# Fitting a helical minibinder to a Bacteroidota RNA methyltransferase

This site on a Bacteroidota RNA methyltransferase poses a mixed chemical problem. Greasy phenylalanines and methionines lie among lysines and arginines, many on loops, so a binder has to cover nonpolar surface while accommodating charges and exposed backbone.

Target sequence: MAYNENTVQRIRGFLQHTGMDFYEKEMFRGICFMVDDKMCCAAHIDKASGANYLLCRIGDEAYAGALEKDYVIPMEFTGKSMKGYVYVIEDGFRSAKDLAYWLQLCVDFNPFAKRSKRK

Starting minibinder, 94 residues: MSFREEVEELIEELERIARGDDGDPEYAMMIVMEISEKNPEDPEIKEIAKRLFGLFSDLSDLLAAGPRPHDGKDREILRKARELVRRLERKANQ

Folding the sequences together gives this model.
């Protein structure tokens, strides 16, 4: 499997503790956590380095502030950023407190994530 | 997921967006990135992925701006995206 099992278990525990309805999907060299049928966050392995990242969907409002932090990388493809998405490198989520910070931002954004489904 | 499975999921997401049924252009962008990354030696896949990423990014921006009364811009983007996804589908069936 191309993902960090410890990170997946830590995310799972957080989401279970919050009582959120979620499911997991293996994709994007990791595990994506789908909350209310929307991508919320993911455990992700960087292909080039093999590094263990946390992928966070935090939305446009938190995005600029998050990018000012040392442990944060924009999610980019072909020179174009995916606004509202960041990678956090492992030093940035190593402690339980740091992980909870990022996951709470994801959880707080999730109700406002783009949605065309009303179910 | 295999390349074929990724293309099938991309088709499904595209059609949800097109019919207004809980499609997420940003999720489609993630699938497109995965397809490109898994096929680094195929210049056609890389070009299609770059174009699809941009089209889904444009759709995401349109949806974020609110309701779209009948200007046809989303329809034009979706038509282009369908053409490119059909090209990926043909490659997946080779």
């Amino acid at each position: 499997m191309a993902y960090n099992e410890n990170t997946v278990q830590r995310i799972r525990g957080f989401l279970q503790h919050t009582g959120m309805d979620f499911y997991e999907k293996e994709m994007f060299r990791g595990i994506c956590f789908m909350v209310d049928d929307k991508m919320c966050c993911a455990a992700h392995i960087d292909k080039a380095s093999g590094a263990n990242y946390l992928l966070c969907r935090i939305g446009d409002e938190a995005y600029a502030g998050a990018l000012e932090k040392d442990y944060v990388i924009p999610m980019e493809f072909t020179g174009k950023s995916m606004k509202g998405y960041v990678y956090v490198i492992e030093d940035g989520f190593r402690s339980a407190k740091d992980l909870a910070y990022w996951l709470q931002l994801c959880v707080d954004f999730n109700p406002f994530a783009k949605r065309s489904k009303r179910k | 997921m295999s390349f074929r499975e990724e293309v099938e999921e991309l088709i499904e997401e595209l059609e949800r967006i097109a019919r207004g049924d809980d499609g997420d252009p940003e999720y489609a962008m993630m699938i497109v990135m995965e397809i490109s990354e898994k096929n680094p030696e195929d210049p056609e896949i890389k070009e299609i992925a770059k174009r699809l990423f941009g089209l889904f990014s444009d759709l995401s921006d349109l949806l974020a701006a609110g309701p779209r009364p009948h200007d046809g811009k989303d329809r034009e983007i979706l038509r282009k995206a369908r053409e490119l996804v059909r090209r990926l589908e043909r490659k997946a069936n080779q």

At the start, binder helix 2 lies across the target's Phe28, Met82 and Tyr85, while helix 3 meets its Phe77 to Met82 loop. All structures and outcomes here are computed predictions, untested by experiment. Each trial mutates the incumbent, the best design so far, and mutations carry forward only when their variant replaces it.

## Trial 1: p.Asp22Tyr, p.Gly23Asn and p.Met30Ser

These mutations are predicted to hurt binding. Binder loop positions 22 and 23 lose their backbone hydrogen bonds to target Ser116. On helix 2, Ser30 still touches target Phe28 but cannot reach Met39 and Met82 as methionine does. Either loss could be responsible.

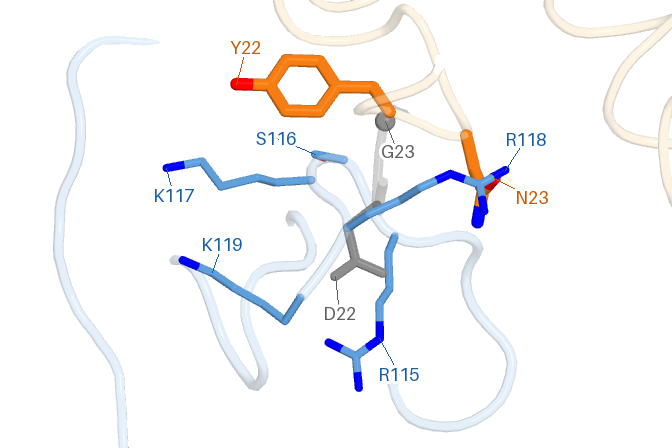
Mutations p.Asp22Tyr and p.Gly23Asn beside target Arg115 to Lys119, with old side chains gray, new ones orange and target residues blue. Throughout, dashed lines are the polar contacts of just the one model drawn; a bond that most other predictions lack is treated as absent in the text.

## Trial 2: p.Asp22Glu and p.Met33Asn

Modelled binding for this pair seems weaker than for the incumbent. Binder Met33 spans target Phe28, Met75 and Phe77, whereas the shorter, polar asparagine keeps only Phe77 and probably suits this greasy patch poorly. The binder loop also loses its hydrogen bonds to target Ser116.

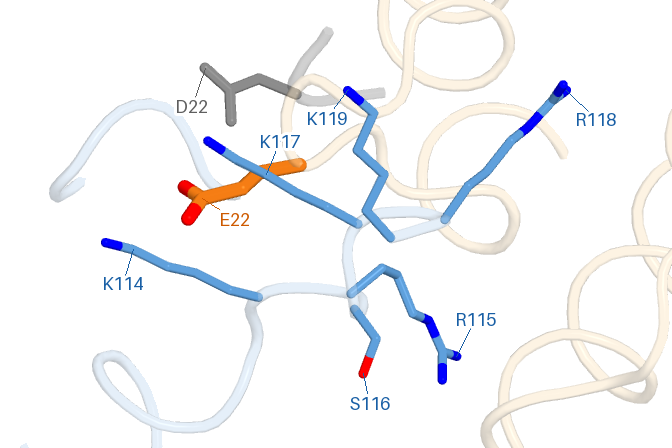
Mutation p.Asp22Glu near target Ser116 and Lys117.

## Trial 3: p.Glu9Gln and p.Ala49Gln

This variant is expected to bind more weakly than the incumbent. Neutralizing Glu9 on helix 1 removes a salt bridge to target Lys25. On helix 3, Gln49 only grazes target Phe77, against which the smaller alanine rests. Both may contribute.

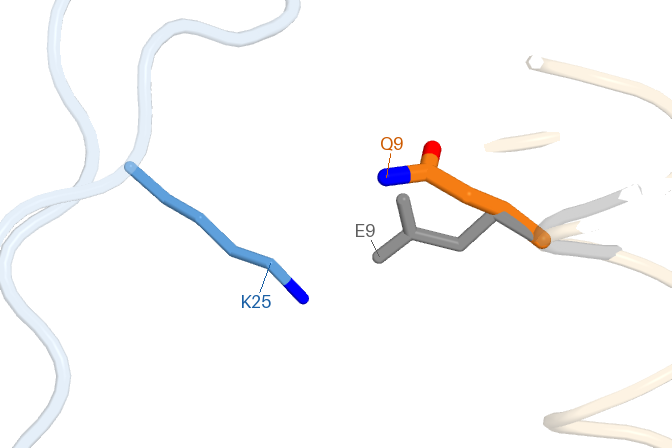
Mutation p.Glu9Gln beside target Lys25.

## Trial 4: p.Glu26Arg and p.Met33Phe

The double change hurts predicted binding. Binder Glu26 pairs with target Arg57 and hydrogen-bonds to Tyr85; arginine turns instead to target Asp60 and the Lys83 backbone. Binder Phe33 keeps target Met75 and Phe77 but loses Phe28. The new polar contacts apparently fail to compensate.

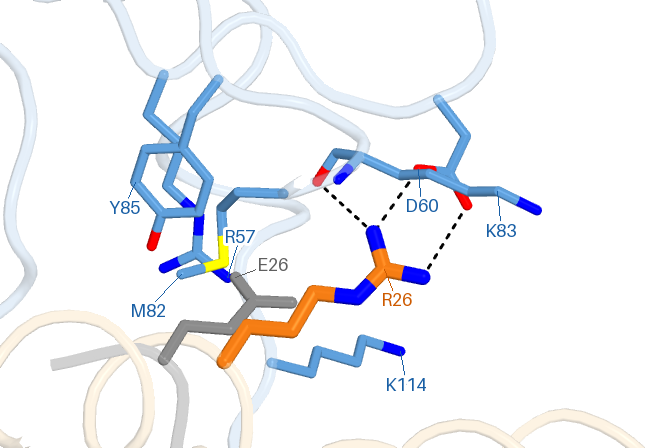
Mutation p.Glu26Arg among target Arg57, Asp60, Lys83 and Tyr85.

## Trial 5: p.Glu34Tyr

Computed binding strength for p.Glu34Tyr is higher than for the incumbent. On helix 2, tyrosine trades glutamate's hydrogen bond to the target's Phe28 backbone for one to the Arg29 backbone, and lies against both residues. The ring plausibly covers more surface while still offering a polar group. This variant becomes the incumbent.

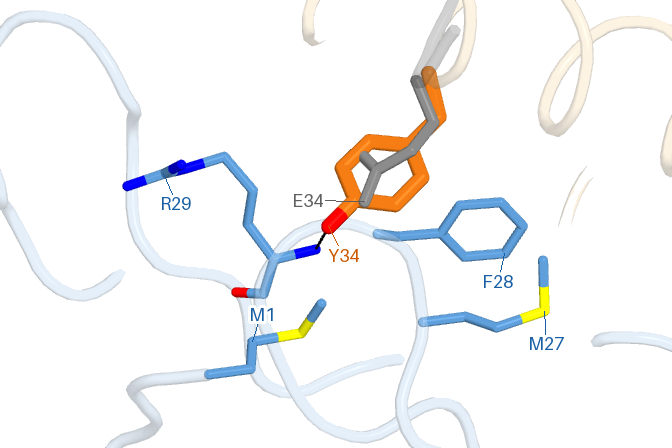
Mutation p.Glu34Tyr beside target Met27, Phe28 and Arg29.

## Trial 6: p.Met30Glu

The p.Met30Glu variant is expected to bind far more weakly. In the incumbent, Met30 nestles among target Phe28, Met39, Leu55, Met75, Met82 and Tyr85. Glutamate abandons that pocket and touches only target Arg29, probably because burying a carboxylate is costly in this pose.

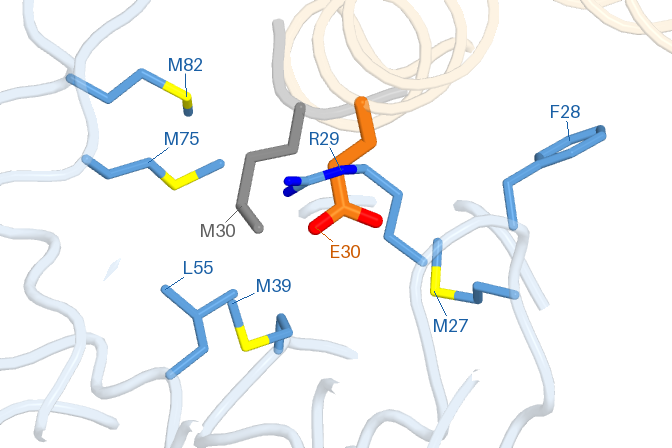
Mutation p.Met30Glu with target Phe28, Arg29, Met39 and Met82.

## Trial 7: p.Met30Glu, p.Tyr34Glu and p.Glu37Trp

Together, these mutations help predicted binding, and the pose shifts. Binder position 37 leaves target Lys47 and, as tryptophan, spans Phe28, Arg29 and Phe77. Binder Glu30 now lies against target Met27 and Phe28 and hydrogen-bonds to Tyr85, while the restored Glu34 regains the target's Phe28 backbone.

The indole may supply a new nonpolar anchor, with the shift giving Glu30 a polar partner. A mutation that fares badly alone can thus belong to a favorable combination. All three carry forward.

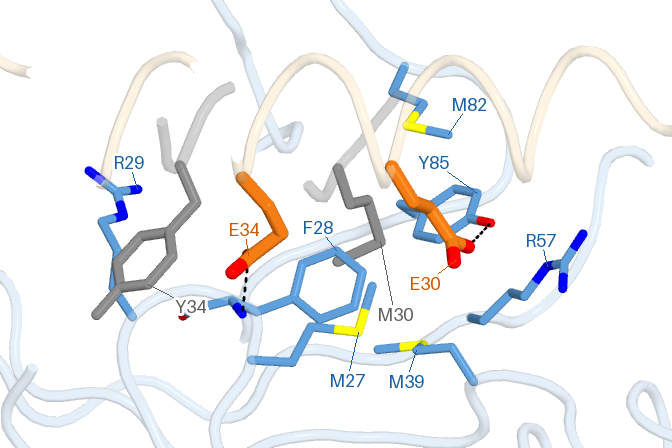
Mutations p.Met30Glu and p.Tyr34Glu near target Met27, Phe28 and Tyr85.

## Trial 8: p.Lys50Phe and p.Phe53Tyr

Predicted binding falls far below the incumbent's, and the variant cannot be placed reliably. In the incumbent's helix 3, Lys50 touches target Thr78, and Phe53 sits among target Phe77, Lys80 and Met82. Extra bulk or a buried hydroxyl might spoil that fit.

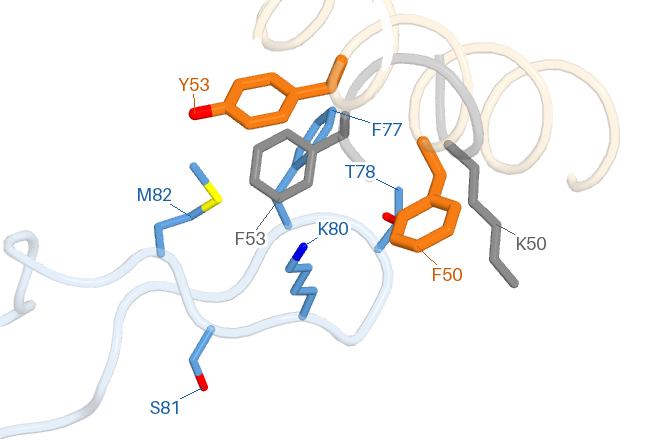
Mutations p.Lys50Phe and p.Phe53Tyr with target Phe77, Thr78 and Met82.

## Trial 9: p.Glu26Gln, p.Phe53Glu and p.Ser57Ile

Much weaker binding is expected here, and no dependable pose emerges. The mutations remove the charge that pairs with target Arg57, replace the ring beside target Phe77 with a carboxylate, and enlarge a serine next to target Lys80. Losing the ring is a plausible cause, though it is not isolated.

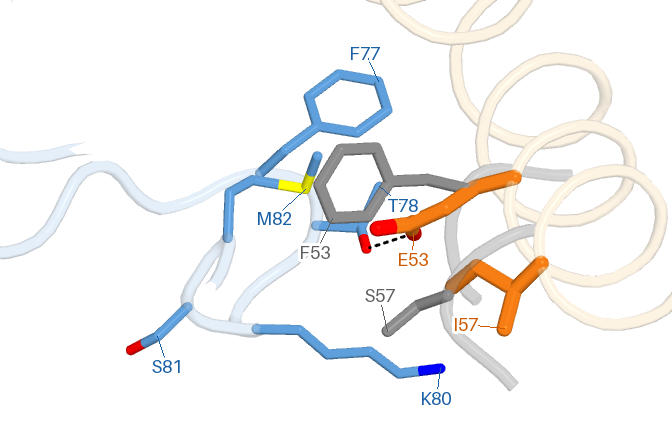
Mutations p.Phe53Glu and p.Ser57Ile with target Phe77, Lys80 and Met82.

## Trial 10: p.Lys50Leu

The p.Lys50Leu change is predicted to hurt binding. Leucine touches target Thr78 just as lysine does, although elsewhere binder Glu30 loses target Met27. These contacts do not really explain the drop.

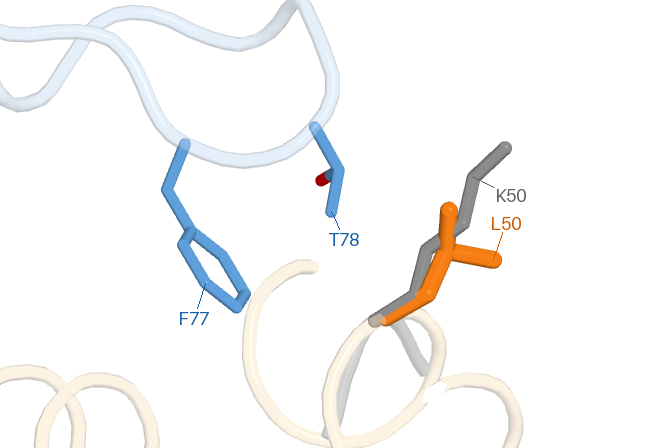
Mutation p.Lys50Leu beside target Phe77 and Thr78.

## Trial 11: p.Glu26Thr, p.Glu34Ile and p.Trp37Tyr

Modelled binding seems far weaker than the incumbent's. Binder Thr26 gives up the salt bridge to target Arg57 and leans on Tyr85. Binder Ile34 touches target Phe28, but its side chain cannot hydrogen-bond to the backbone there, and binder Tyr37 misses target Arg29. Helix 2 therefore loses both polar and packing contacts.

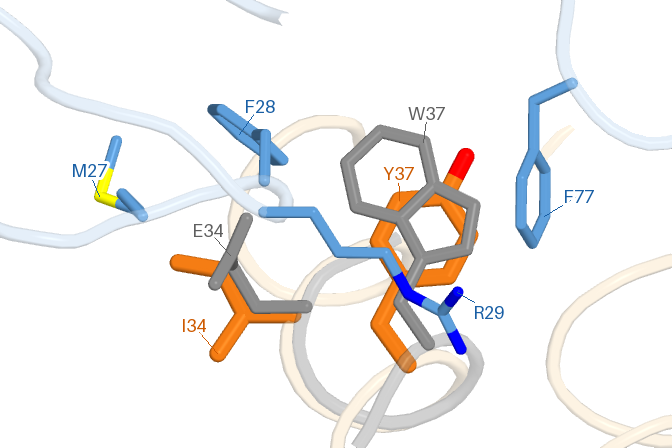
Mutations p.Glu34Ile and p.Trp37Tyr near target Phe28, Arg29 and Phe77.

## Trial 12: p.Gly54Tyr

The p.Gly54Tyr variant is expected to bind on par with the incumbent. On helix 3, tyrosine rests against target Lys80, which glycine scarcely reaches. There is evidently room here, but covering a flexible lysine may be worth little. Glycine stays.

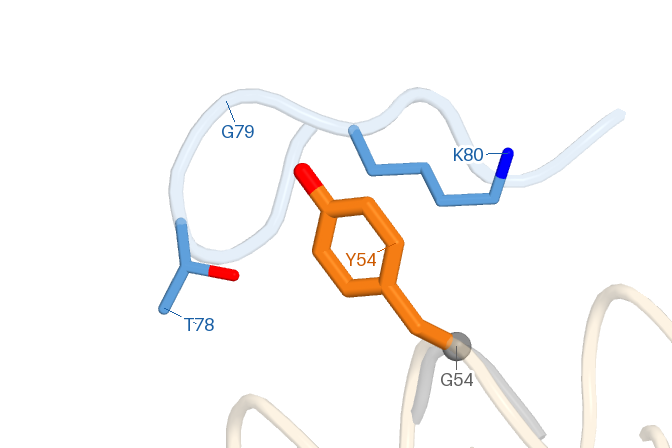
Mutation p.Gly54Tyr beside target Thr78, Gly79 and Lys80.

## Trial 13: p.Met29Trp and p.Trp37Asp

This pair severely hurts predicted binding and leaves no trustworthy pose. Aspartate probably cannot replace the indole's coverage of target Phe28, Arg29 and Phe77, while tryptophan at binder position 29 may crowd target Met82, which the methionine touches.

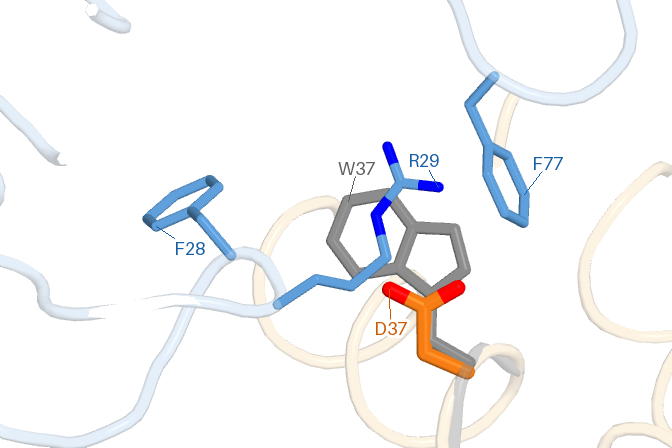
Mutation p.Trp37Asp, laid onto the earlier design's pose, with target Phe28, Arg29 and Phe77.

## Trial 14: p.Glu26Thr, p.Ile35Leu and p.Trp37Tyr

Computed binding seems level with the incumbent, which stays. Binder Thr26 again trades target Arg57 for Tyr85, binder position 35 makes no lasting contact either way, and Tyr37 keeps tryptophan's partners. Since trial 11 shares Thr26 and Tyr37, the comparison points to p.Glu34Ile as the likely liability there.

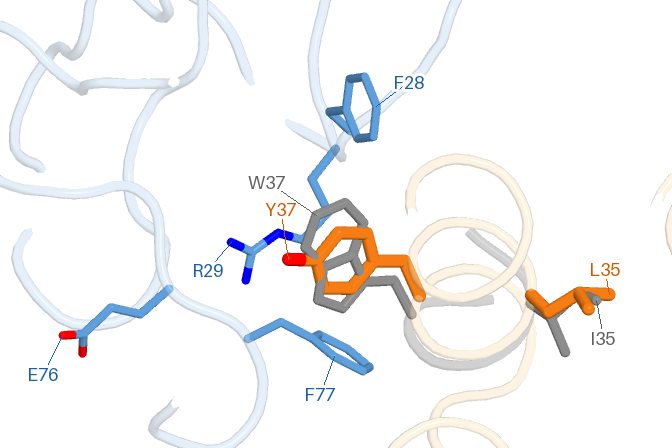
Mutations p.Ile35Leu and p.Trp37Tyr with target Phe28, Arg29 and Phe77.

## Trial 15: p.Glu26Thr and p.Gly54Arg

This variant is expected to bind more strongly than the incumbent. Unlike glycine, binder Arg54 hydrogen-bonds to both the side chain and backbone of target Thr78 while lying along Lys80. Binder Thr26 exchanges target Arg57 and Met82 for Tyr85. Arginine's reach and hydrogen-bond donors offer an attractive explanation, but neither mutation is tested alone. Both carry forward.

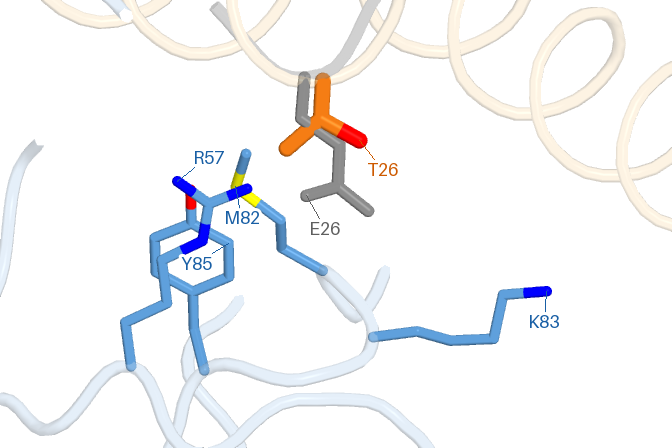
Mutation p.Glu26Thr among target Arg57, Met82 and Tyr85.

## Trial 16: p.Asp24Tyr and p.Arg54Lys

These mutations hurt modelled binding. Binder Lys54 keeps the charge but loses the hydrogen bonds to target Thr78 and only brushes Lys80, suggesting that charge alone is insufficient. In the binder loop, Tyr24 keeps target Lys114 and adds Arg115, while nearby Thr26 loses target Tyr85.

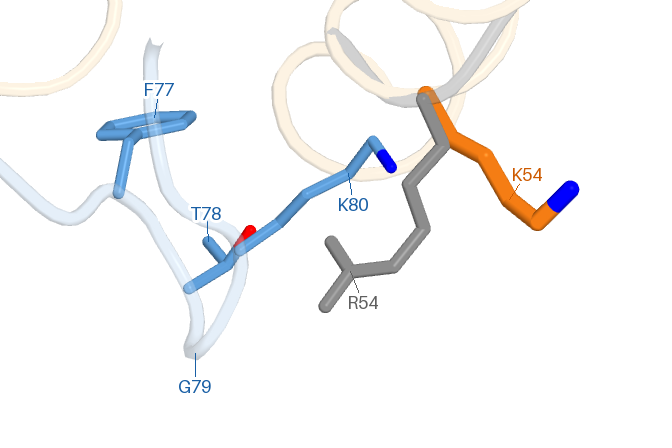
Mutation p.Arg54Lys beside target Thr78 and Lys80.

## Trial 17: p.Glu34Leu and p.Arg54Ser

Predicted binding strength is far below the incumbent's. Binder Leu34 loses hold of target Met27 and Phe28, and Ser54 appears too short to reach target Thr78. A new salt bridge from binder Asp58 to target Lys80 apparently cannot offset the hydrogen bonds lost on both helices.

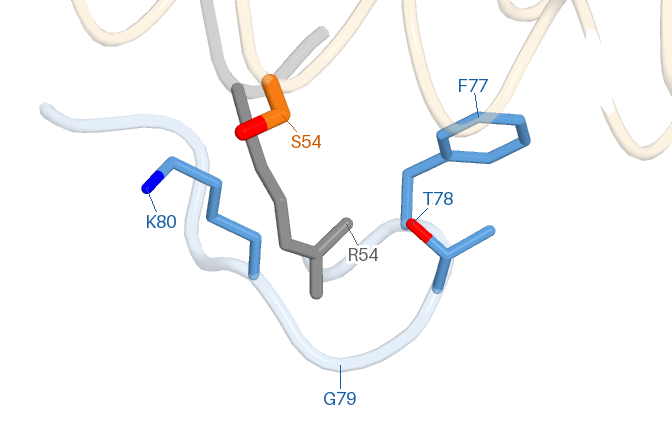
Mutation p.Arg54Ser facing target Phe77 to Lys80.

## Trial 18: p.Glu30Asn and p.Ala49Phe

This variant is expected to bind much more weakly, and its placement is uncertain. Asparagine may be too short to keep binder Glu30's hydrogen bond to target Tyr85, and phenylalanine may collide with target Phe77 where alanine fits.

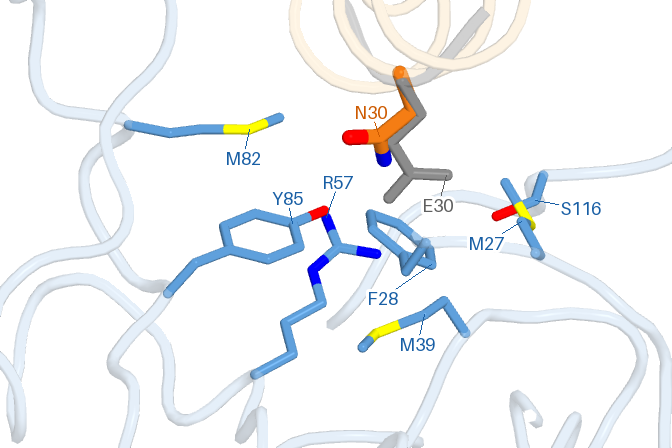
Mutation p.Glu30Asn, laid onto the earlier design's pose, with target Met27, Phe28 and Tyr85.

## Trial 19: p.Glu30Ala, p.Glu34Ser and p.Phe53Leu

These changes greatly hurt computed binding, with no reliable pose to inspect. All three side chains shrink, presumably sacrificing hydrogen bonds to target Tyr85 and the Phe28 backbone, along with aromatic packing against target Phe77. Their individual costs cannot be separated.

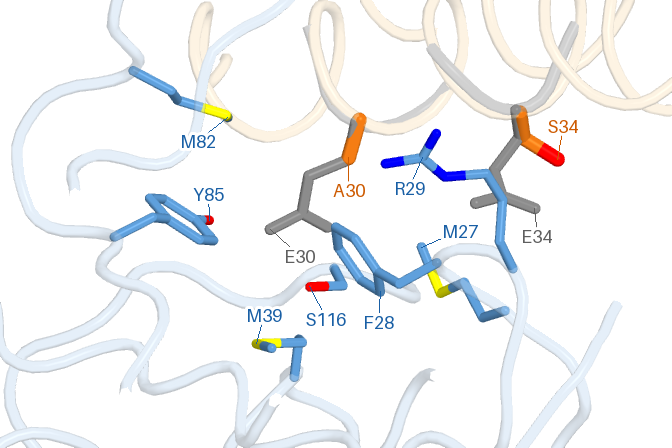
Mutations p.Glu30Ala and p.Glu34Ser near target Met27, Phe28 and Tyr85.

## The resulting design

The best design comes from trial 15 and differs from the start by p.Glu26Thr, p.Met30Glu, p.Glu37Trp and p.Gly54Arg. It is predicted to bind far better than the starting minibinder, with a confidently modelled interface.

Final sequence: MSFREEVEELIEELERIARGDDGDPTYAMEIVMEISWKNPEDPEIKEIAKRLFRLFSDLSDLLAAGPRPHDGKDREILRKARELVRRLERKANQ

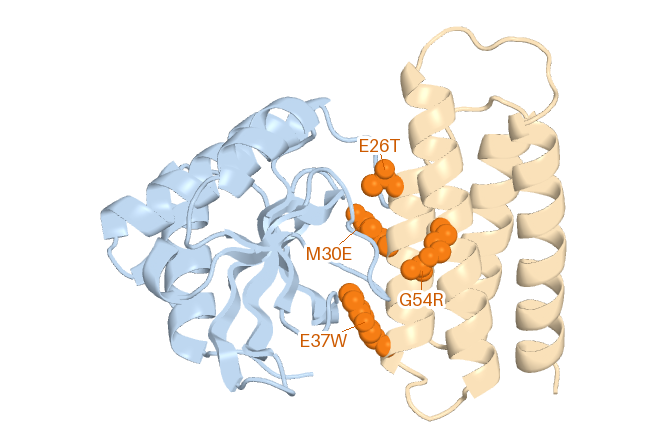
The whole final complex, with the target pale blue, the binder pale orange and side chains that differ from the start as orange spheres.

## What this target wants from a binder

The predictions favor nonpolar cover over the target's Phe28, Phe77 and Met82. The binder supplies it with Met29, Met33, Phe53, a small Ala49 and an aromatic at 37, where tryptophan is retained and tyrosine appears tolerable. Much of this evidence comes from combined mutations, so individual assignments remain inferences.

Around that patch, the predictions favor side chains that hydrogen-bond to the target's loops: binder Glu34 to the Phe28 backbone (or, in the earlier pose, tyrosine to the Arg29 backbone) and binder Arg54 to Thr78. Binder position 30 depends on the pose, with methionine filling the original pocket and glutamate reaching target Tyr85 after the shift. Threonine serves at 26 even without a salt bridge.

The models argue against aliphatic residues at binder position 34, leucine at 50, short polar residues at 33 or 37, extra bulk at 49, and replacing Phe53 or shortening Arg54.